The target is a DUF86 domain-containing protein, represented here by a 69-residue chain that may be only one domain of it. The site is a largely helical surface with adjoining loop residues, and the binder is a nanobody (VHH).

Target sequence: MKNDLLYVSNIQESIEAIESYTLEGKETFMQTRMIQDAVIRNFEVIGEATKRLSPEFRANLALFRYYCP

Starting nanobody: QVQLVESGGGLVQAGGSLRLSCAASGSISNVKKTGWYRQAPGKQRELVATILSSGSTLYADSVKGRFTISRDNAKNTVYLQMNSLKPEDTAVYYCRHYLKRGRSIQSYWGQGTQVTVSS

Structure prediction before any mutation:
Amino acid sequence: MKNDLLYVSNIQESIEAIESYTLEGKETFMQTRMIQDAVIRNFEVIGEATKRLSPEFRANLALFRYYCP
Amino acid sequence: QVQLVESGGGLVQAGGSLRLSCAASGSISNVKKTGWYRQAPGKQRELVATILSSGSTLYADSVKGRFTISRDNAKNTVYLQMNSLKPEDTAVYYCRHYLKRGRSIQSYWGQGTQVTVSS
């Protein structure tokens, strides 16, 4: 619980980085190793931060998604 | 209207340093990303360094540890500090700003500055 805001902030920052690194689109992404590597690293940050979210926080996200189609 | 002007290129001995500047004229806001690119004779233009609006940076493997990209928002200027220069770094260097305006991405190129590294 006390670290959930940090993990959410890390997730948000990584999503924004992925969007910014891929602004040139699919073809540039497919041709540019340094962009591909940066995107992969940011997805790994997202995955790790998501795993560290408290069970309570994750439960609230699941209920929100369930009740808000 | 946005115009980008690179400066700071020139002739330098191997092992030397140069600092490139990419200055923007006019009113510019919401720059999402700036990239430094280079194009050597007979080669395709390649990305060497990127700085995001967040301050996050990314470097090509060939320049990691030697080049540093930075930004001075008050001067609307992005810099590329190039240290430990090698003859392989000889190229025309270009900066490119990316702006998001609504649903579209707009980008602007500078005209380039020549960097020549002699052995």

Residues are numbered sequentially along each chain, not by an antibody scheme. All structures and changes in binding described here come from computation, and none has been measured experimentally.

On the target, one helical stretch presents Ala17, Ser20 and Tyr21 and runs into a loop bearing Leu23 and Glu24. Another presents Met34, Ile35, Ala38 and Arg41.

In the starting nanobody, Lys33 of CDR1 forms a salt bridge with the target's Glu24 and hydrogen bonds to the backbone of Ser20 and Tyr21. Framework Leu47 rests on Met34 and Ile35. In CDR2, Leu52 and Leu58 both meet Tyr21, while in CDR3, Tyr98 meets Glu24 and Ile105 meets Leu23.

Replacements are always in the nanobody. Each trial is made on, and compared with, the best design so far, called the template.

## Trial 1: Position 58

Leu58Trp, in CDR2, is predicted to destabilize the complex greatly. The leucine lies against the target's Tyr21, Met34 and Ala38, whereas the tryptophan variant cannot be placed on the target with confidence. A rigid double ring is probably too large for the space between these helices. The starting design remains the template.

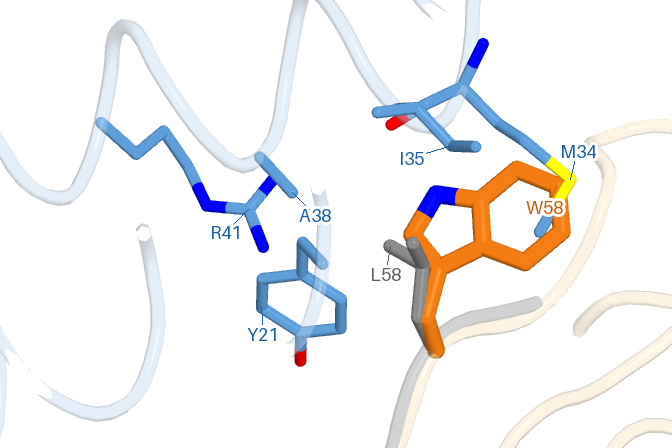
Leu58Trp, laid onto the earlier pose, near the target's Tyr21, Met34 and Ala38, with the old side chain gray, the new one orange and target residues blue. Throughout, dashed lines are the polar contacts of just the one model drawn; some don't hold up in repeat predictions, and the text doesn't count them.

## Trial 2: Positions 56, 58 and 98

With Ser56Thr, Leu58Phe and Tyr98His together, predicted binding is much weaker. In the template, Ser56 grazes the target's Tyr21, Leu58 sits between the helices and Tyr98 hydrogen bonds to Glu24. The variant disturbs both ends of the interface and has no reliable pose, so the loss cannot be assigned to one replacement. None is kept.

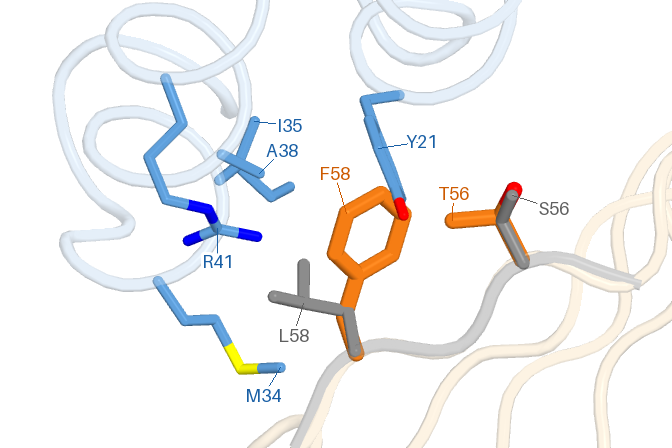
Leu58Phe and Ser56Thr, laid onto the earlier pose, near the target's Tyr21, Met34 and Ala38.

## Trial 3: Positions 52, 56 and 59

Leu52Ser, Ser56Thr and Tyr59Thr, all in CDR2, send computed binding sharply down. Leu52 covers the target's Ala17, Ser20 and Tyr21, while Ser56 and Tyr59 only brush Tyr21 and Met34, respectively. No dependable pose emerges. Losing the leucine's nonpolar surface is a plausible cause, though the trial does not isolate it, and the template stands.

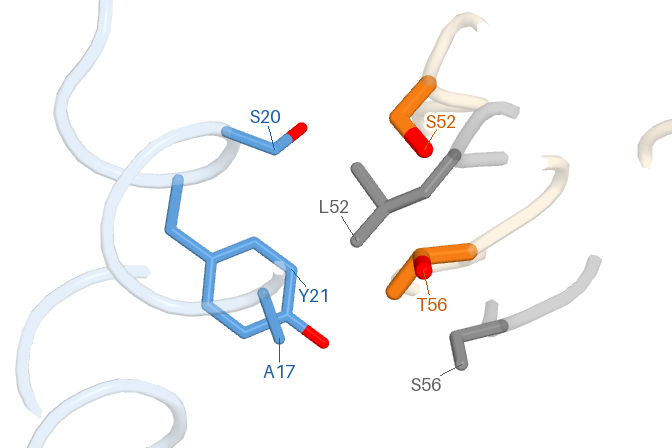
Leu52Ser and Ser56Thr beside the target's Ala17, Ser20 and Tyr21.

## Trial 4: Positions 57, 58 and 96

The modelled interaction gets far weaker with Thr57Leu, Leu58Phe and Arg96Asn. The first two add bulk near the target's Tyr21, which Thr57 touches lightly and Leu58 more fully. The third removes a CDR3 positive charge at the fringe of Glu24. Crowding or the lost charge could be responsible, but the pose is too uncertain to tell. The set is discarded.

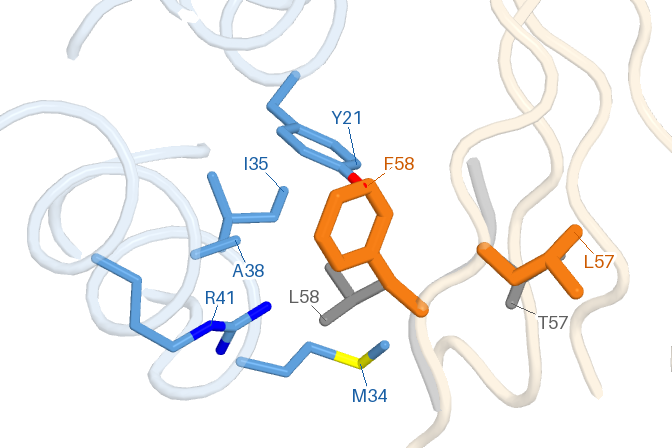
Leu58Phe and Thr57Leu, laid onto the earlier pose, near the target's Tyr21, Met34 and Ala38.

## Trial 5: Position 98

Tyr98Phe, in CDR3, is predicted to stabilize the complex. Removing the hydroxyl costs a hydrogen bond to the target's Glu24, but the ring stays against that residue and now reaches Leu23. Glu24 also gains a salt bridge with the nanobody's Arg96 and a contact with framework Tyr37.

A hydrogen bond can thus be worth giving up: here its loss seems to free the glutamate for a charged partner, while the ring finds a nonpolar one. This variant becomes the template.

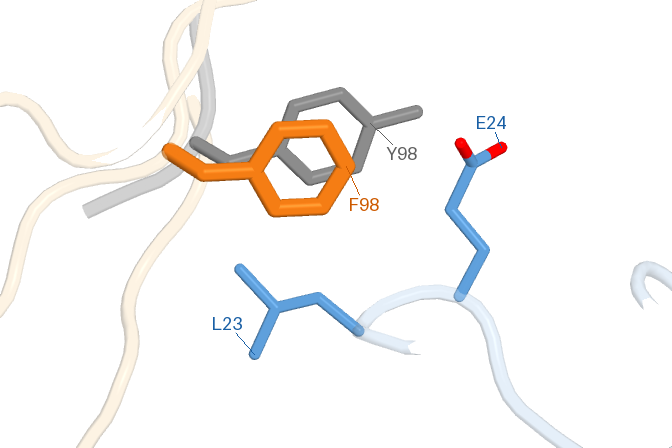
Tyr98Phe against the target's Leu23 and Glu24.

## Trial 6: Position 104

Ser104Thr leaves predicted binding essentially unchanged. Neither side chain holds a lasting contact with the target from this CDR3 position, so the added methyl group apparently has nothing to engage. Ser104 is retained.

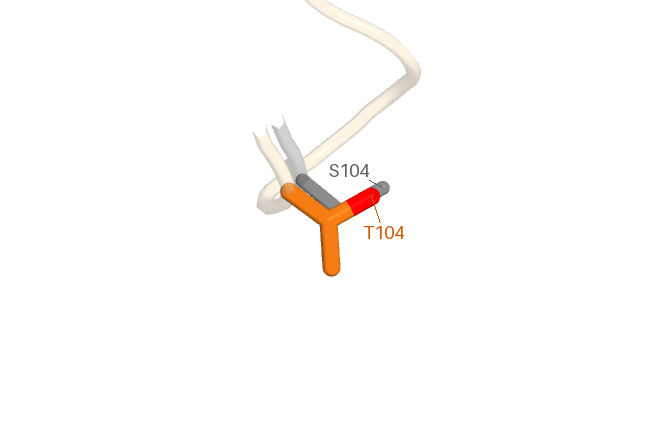
Ser104Thr, with no target residue close enough to be drawn.

## Trial 7: Position 58

Computed binding goes down with Leu58Phe alone. The ring keeps the leucine's contacts with the target's Tyr21, Met34 and Ala38 and extends to Asp37 and Arg41. However, the nanobody's Asp61 now lies near the like-charged Asp37, its Tyr37 loses Glu24, and its Phe98 loses Leu23.

The larger side chain appears to shift the whole nanobody, gaining contacts locally at the expense of distant ones. The template keeps Leu58.

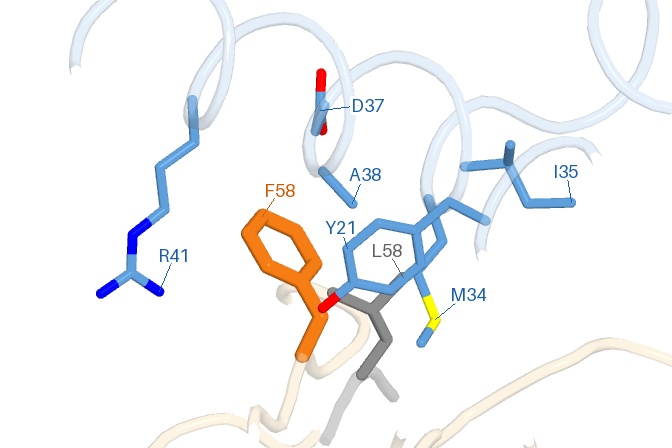
Leu58Phe among the target's Tyr21, Met34, Asp37, Ala38 and Arg41.

## Trial 8: Position 96

Arg96Pro weakens the modelled interaction. The arginine's salt bridge to the target's Glu24 disappears, and proline makes no persistent contact in its place. The nanobody's Tyr37 and Phe98 also lose their contacts with Glu24 and Leu23, respectively, although its Lys32 now meets Leu23. The lost charge probably matters, but proline may also distort the base of CDR3. Arg96 stays.

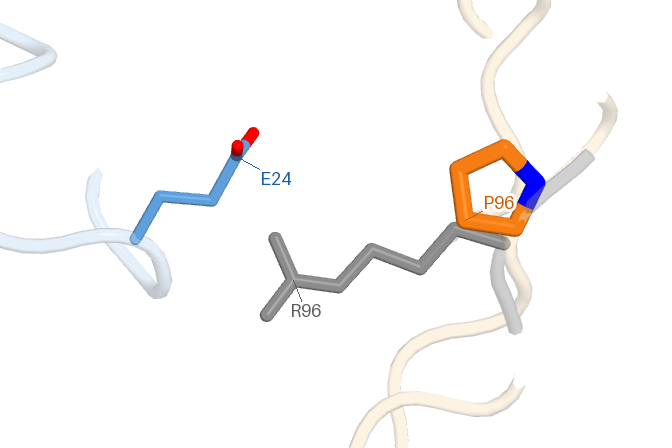
Arg96Pro near the target's Glu24.

## Trial 9: Position 98

Predicted binding is weaker with Phe98His. Histidine still lies against the target's Leu23 and Glu24, but the nanobody's Tyr37 no longer meets Glu24. Phenylalanine has now outperformed both tyrosine and histidine, which suggests that this position prefers a wholly nonpolar ring despite the nearby charge. Phe98 is retained.

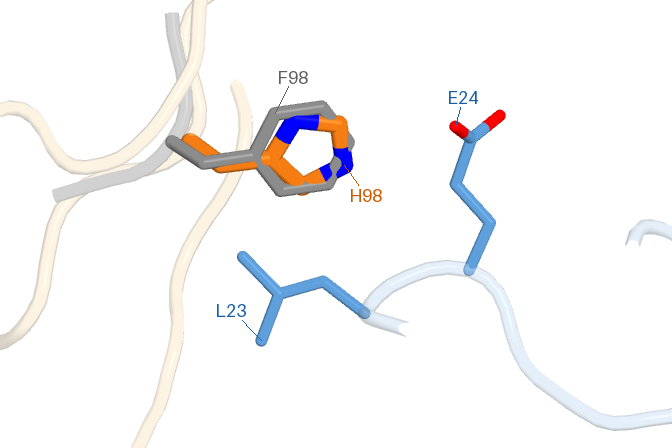
Phe98His against the target's Leu23 and Glu24.

## Trial 10: Position 33

With Lys33Arg, in CDR1, computed binding goes up. In the template, the lysine bridges to the target's Glu24, hydrogen bonds to the Ser20 backbone and leans on Ser20 and Leu23. Arginine gives up that packing but keeps both polar interactions and adds a hydrogen bond to the Tyr21 backbone.

Its guanidinium group donates hydrogen bonds in several directions, which probably suits a spot where backbone carbonyls at the end of a helix lie near a carboxylate. The replacement joins the template.

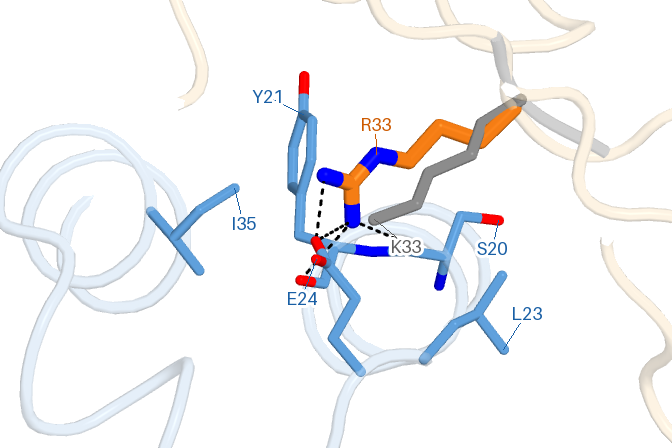
Lys33Arg beside the target's Ser20, Tyr21, Leu23 and Glu24.

## Trial 11: Position 59

Tyr59Pro makes no appreciable difference to predicted binding. Both residues only skim the target's Met34, and the nanobody's neighboring Ala60 gains a contact with it. Tolerance of so drastic a change suggests that the tyrosine contributes little to the interface. The template is unchanged.

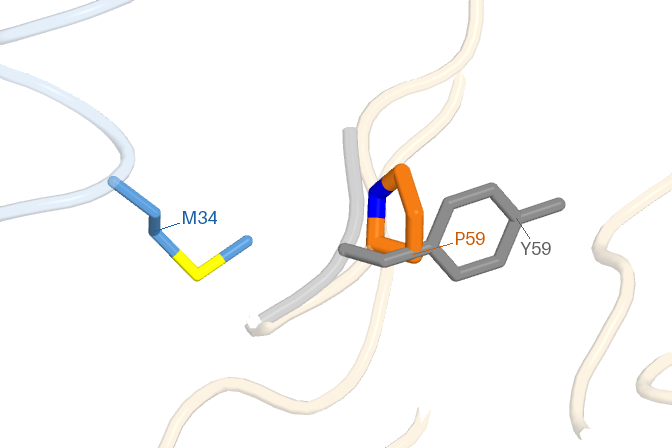
Leading toward the target's Met34, the Tyr59Pro replacement in close-up.

## Trial 12: Position 52

Leu52Tyr is predicted to destabilize the complex severely. The leucine fits against the target's Ala17, Ser20 and Tyr21, but with tyrosine no trustworthy arrangement is found. A long, rigid ring with a polar tip may be a poor match for this close approach to the helix. Leu52 remains.

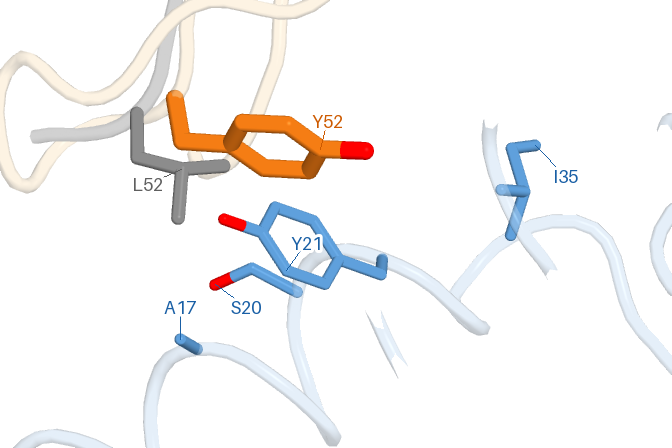
Leu52Tyr near the target's Ala17, Ser20, Tyr21 and Ile35.

## Trial 13: Position 52

The modelled interaction gets much weaker with Leu52Gln. Glutamine keeps contact with the target's Ala17 and Tyr21 and forms hydrogen bonds to Ser20 and Tyr21, while the nanobody's Arg33 loses its bond to the Tyr21 backbone.

The new bonds may not repay the cost of stripping water from an amide. Taken with the tyrosine result, this points to a need for a compact, nonpolar side chain. The replacement is dropped.

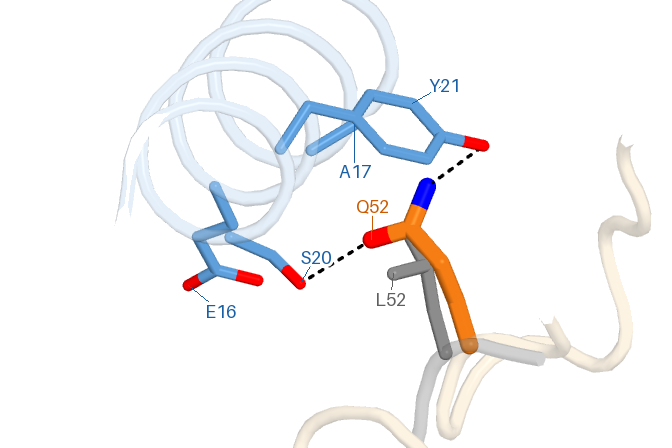
Leu52Gln beside the target's Glu16, Ala17, Ser20 and Tyr21.

## Trial 14: Positions 52, 58 and 105

Leu52Ile, Leu58Ala and Ile105Val together make predicted binding stronger. Ile52 preserves the contacts with the target's Ala17, Ser20 and Tyr21, and Val105 preserves the one with Leu23. Where Leu58 pressed on Tyr21, Met34, Ile35 and Ala38, alanine makes only glancing contacts.

The target's Tyr21 gains hydrogen bonds from the nanobody's Ser56, including one through the backbone, and another backbone bond involving Thr57. The nanobody's Arg33 loses its bond to Ser20. Less bulk at position 58 may let CDR2 settle closer, consistent with the losses seen for larger residues, but no replacement can be credited individually. All three enter the template.

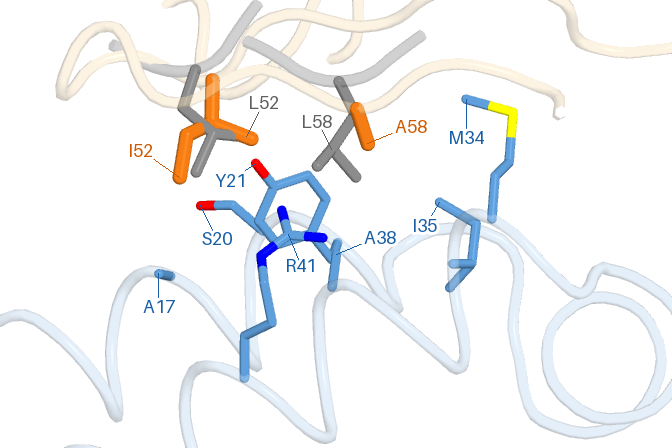
Leu58Ala and Leu52Ile around the target's Tyr21, with Ala17, Ser20, Met34 and Ala38 nearby.

## Trial 15: Positions 56, 58 and 96

Computed binding falls steeply with Ser56Val, Ala58Trp and Arg96Lys, and the pose becomes uncertain. Valine lacks the hydroxyl that Ser56 offers the target's Tyr21, and lysine alters the group that bridges to Glu24, though it keeps the charge. Tryptophan at position 58 was already very unfavorable alone, making it a likely but unproven contributor. The template stands.

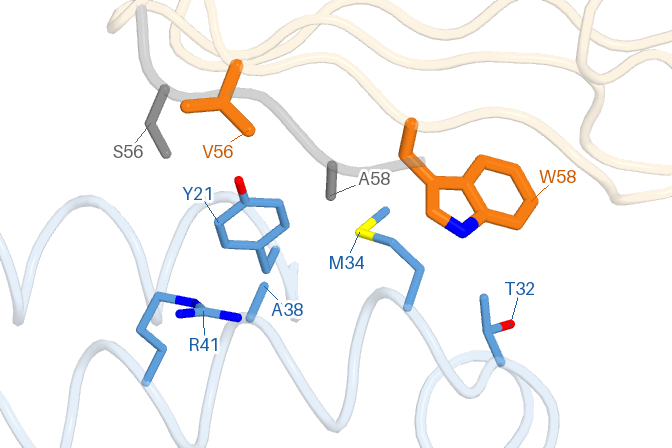
Ala58Trp and Ser56Val near the target's Tyr21, Met34, Ala38 and Arg41.

## Trial 16: Positions 50, 56 and 98

Thr50Gln, Ser56Tyr and Phe98Tyr are jointly predicted to destabilize the complex by a wide margin. The first two enlarge CDR2 residues that meet the target's Tyr21, one by packing and one by hydrogen bonding. The third restores the hydroxyl whose removal helped beside Leu23 and Glu24. Crowding around Tyr21 is plausible, but without a credible pose the effects cannot be separated. None is carried forward.

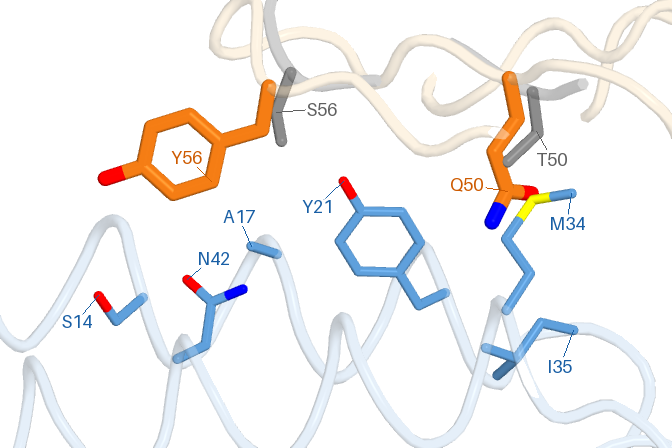
Thr50Gln and Ser56Tyr near the target's Ala17, Tyr21, Met34 and Ile35.

## Trial 17: Position 50

With Thr50Val, the modelled interaction holds about level. Valine, similar in shape but nonpolar, keeps the contact with the target's Tyr21 and adds Met34. The nanobody's Arg33 and Tyr37 gain packing against Glu24, and its Ala58 against Tyr21, but Ser56 loses its backbone hydrogen bond to Tyr21. These changes seem to cancel, and Thr50 is kept.

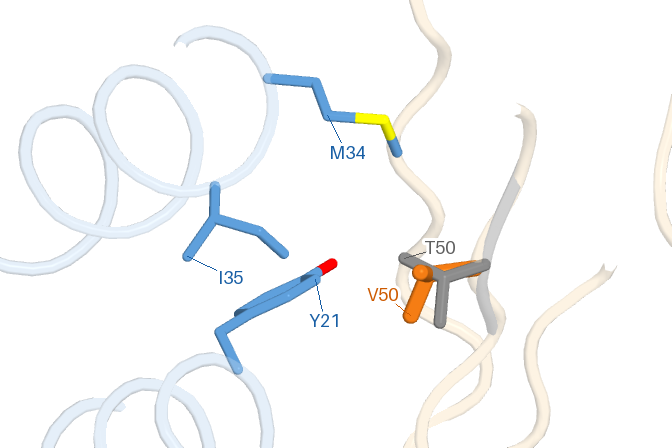
Thr50Val beside the target's Tyr21, Met34 and Ile35.

## The resulting design

The best design is that of trial 14, which differs from the start by Lys33Arg, Leu52Ile, Leu58Ala, Tyr98Phe and Ile105Val. Its predicted binding is far stronger than the starting nanobody's, although the modelled interface is only moderately certain.

Final nanobody: QVQLVESGGGLVQAGGSLRLSCAASGSISNVKRTGWYRQAPGKQRELVATIISSGSTAYADSVKGRFTISRDNAKNTVYLQMNSLKPEDTAVYYCRHFLKRGRSVQSYWGQGTQVTVSS

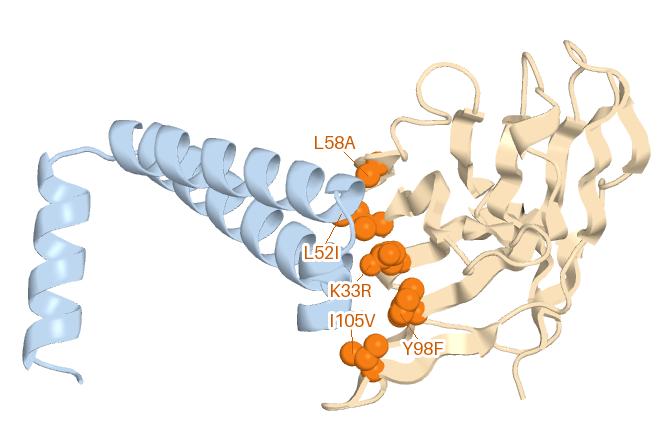
The final complex, with the target pale blue, the nanobody pale orange and the side chains that differ from the start shown as orange spheres.

## What the target asks of a binder

The predictions favor an interface built around the target's Tyr21 and Glu24. Around Tyr21, they favor compact CDR2 residues: leucine or isoleucine at position 52, threonine or valine at 50, and Ser56 and Thr57 close enough to hydrogen bond. Alanine at 58 belongs to the best combination, though it is never tested alone.

Around Glu24, they favor arginines at nanobody positions 33 and 96, with the first also bonding to the Tyr21 backbone and the nanobody's Tyr37 adding a hydrogen bond to the glutamate. Nonpolar contacts complete the fit, with Phe98 and Val105 on the target's Leu23, and the unvaried Leu47 on its Met34 and Ile35.

The predictions disfavor aromatic bulk at nanobody position 58, tyrosine or glutamine at 52, proline at 96 and polar rings at 98, while the changes tried singly at 59 and 104 matter little. An added contact or hydrogen bond is best judged by what happens to the rest of the interface.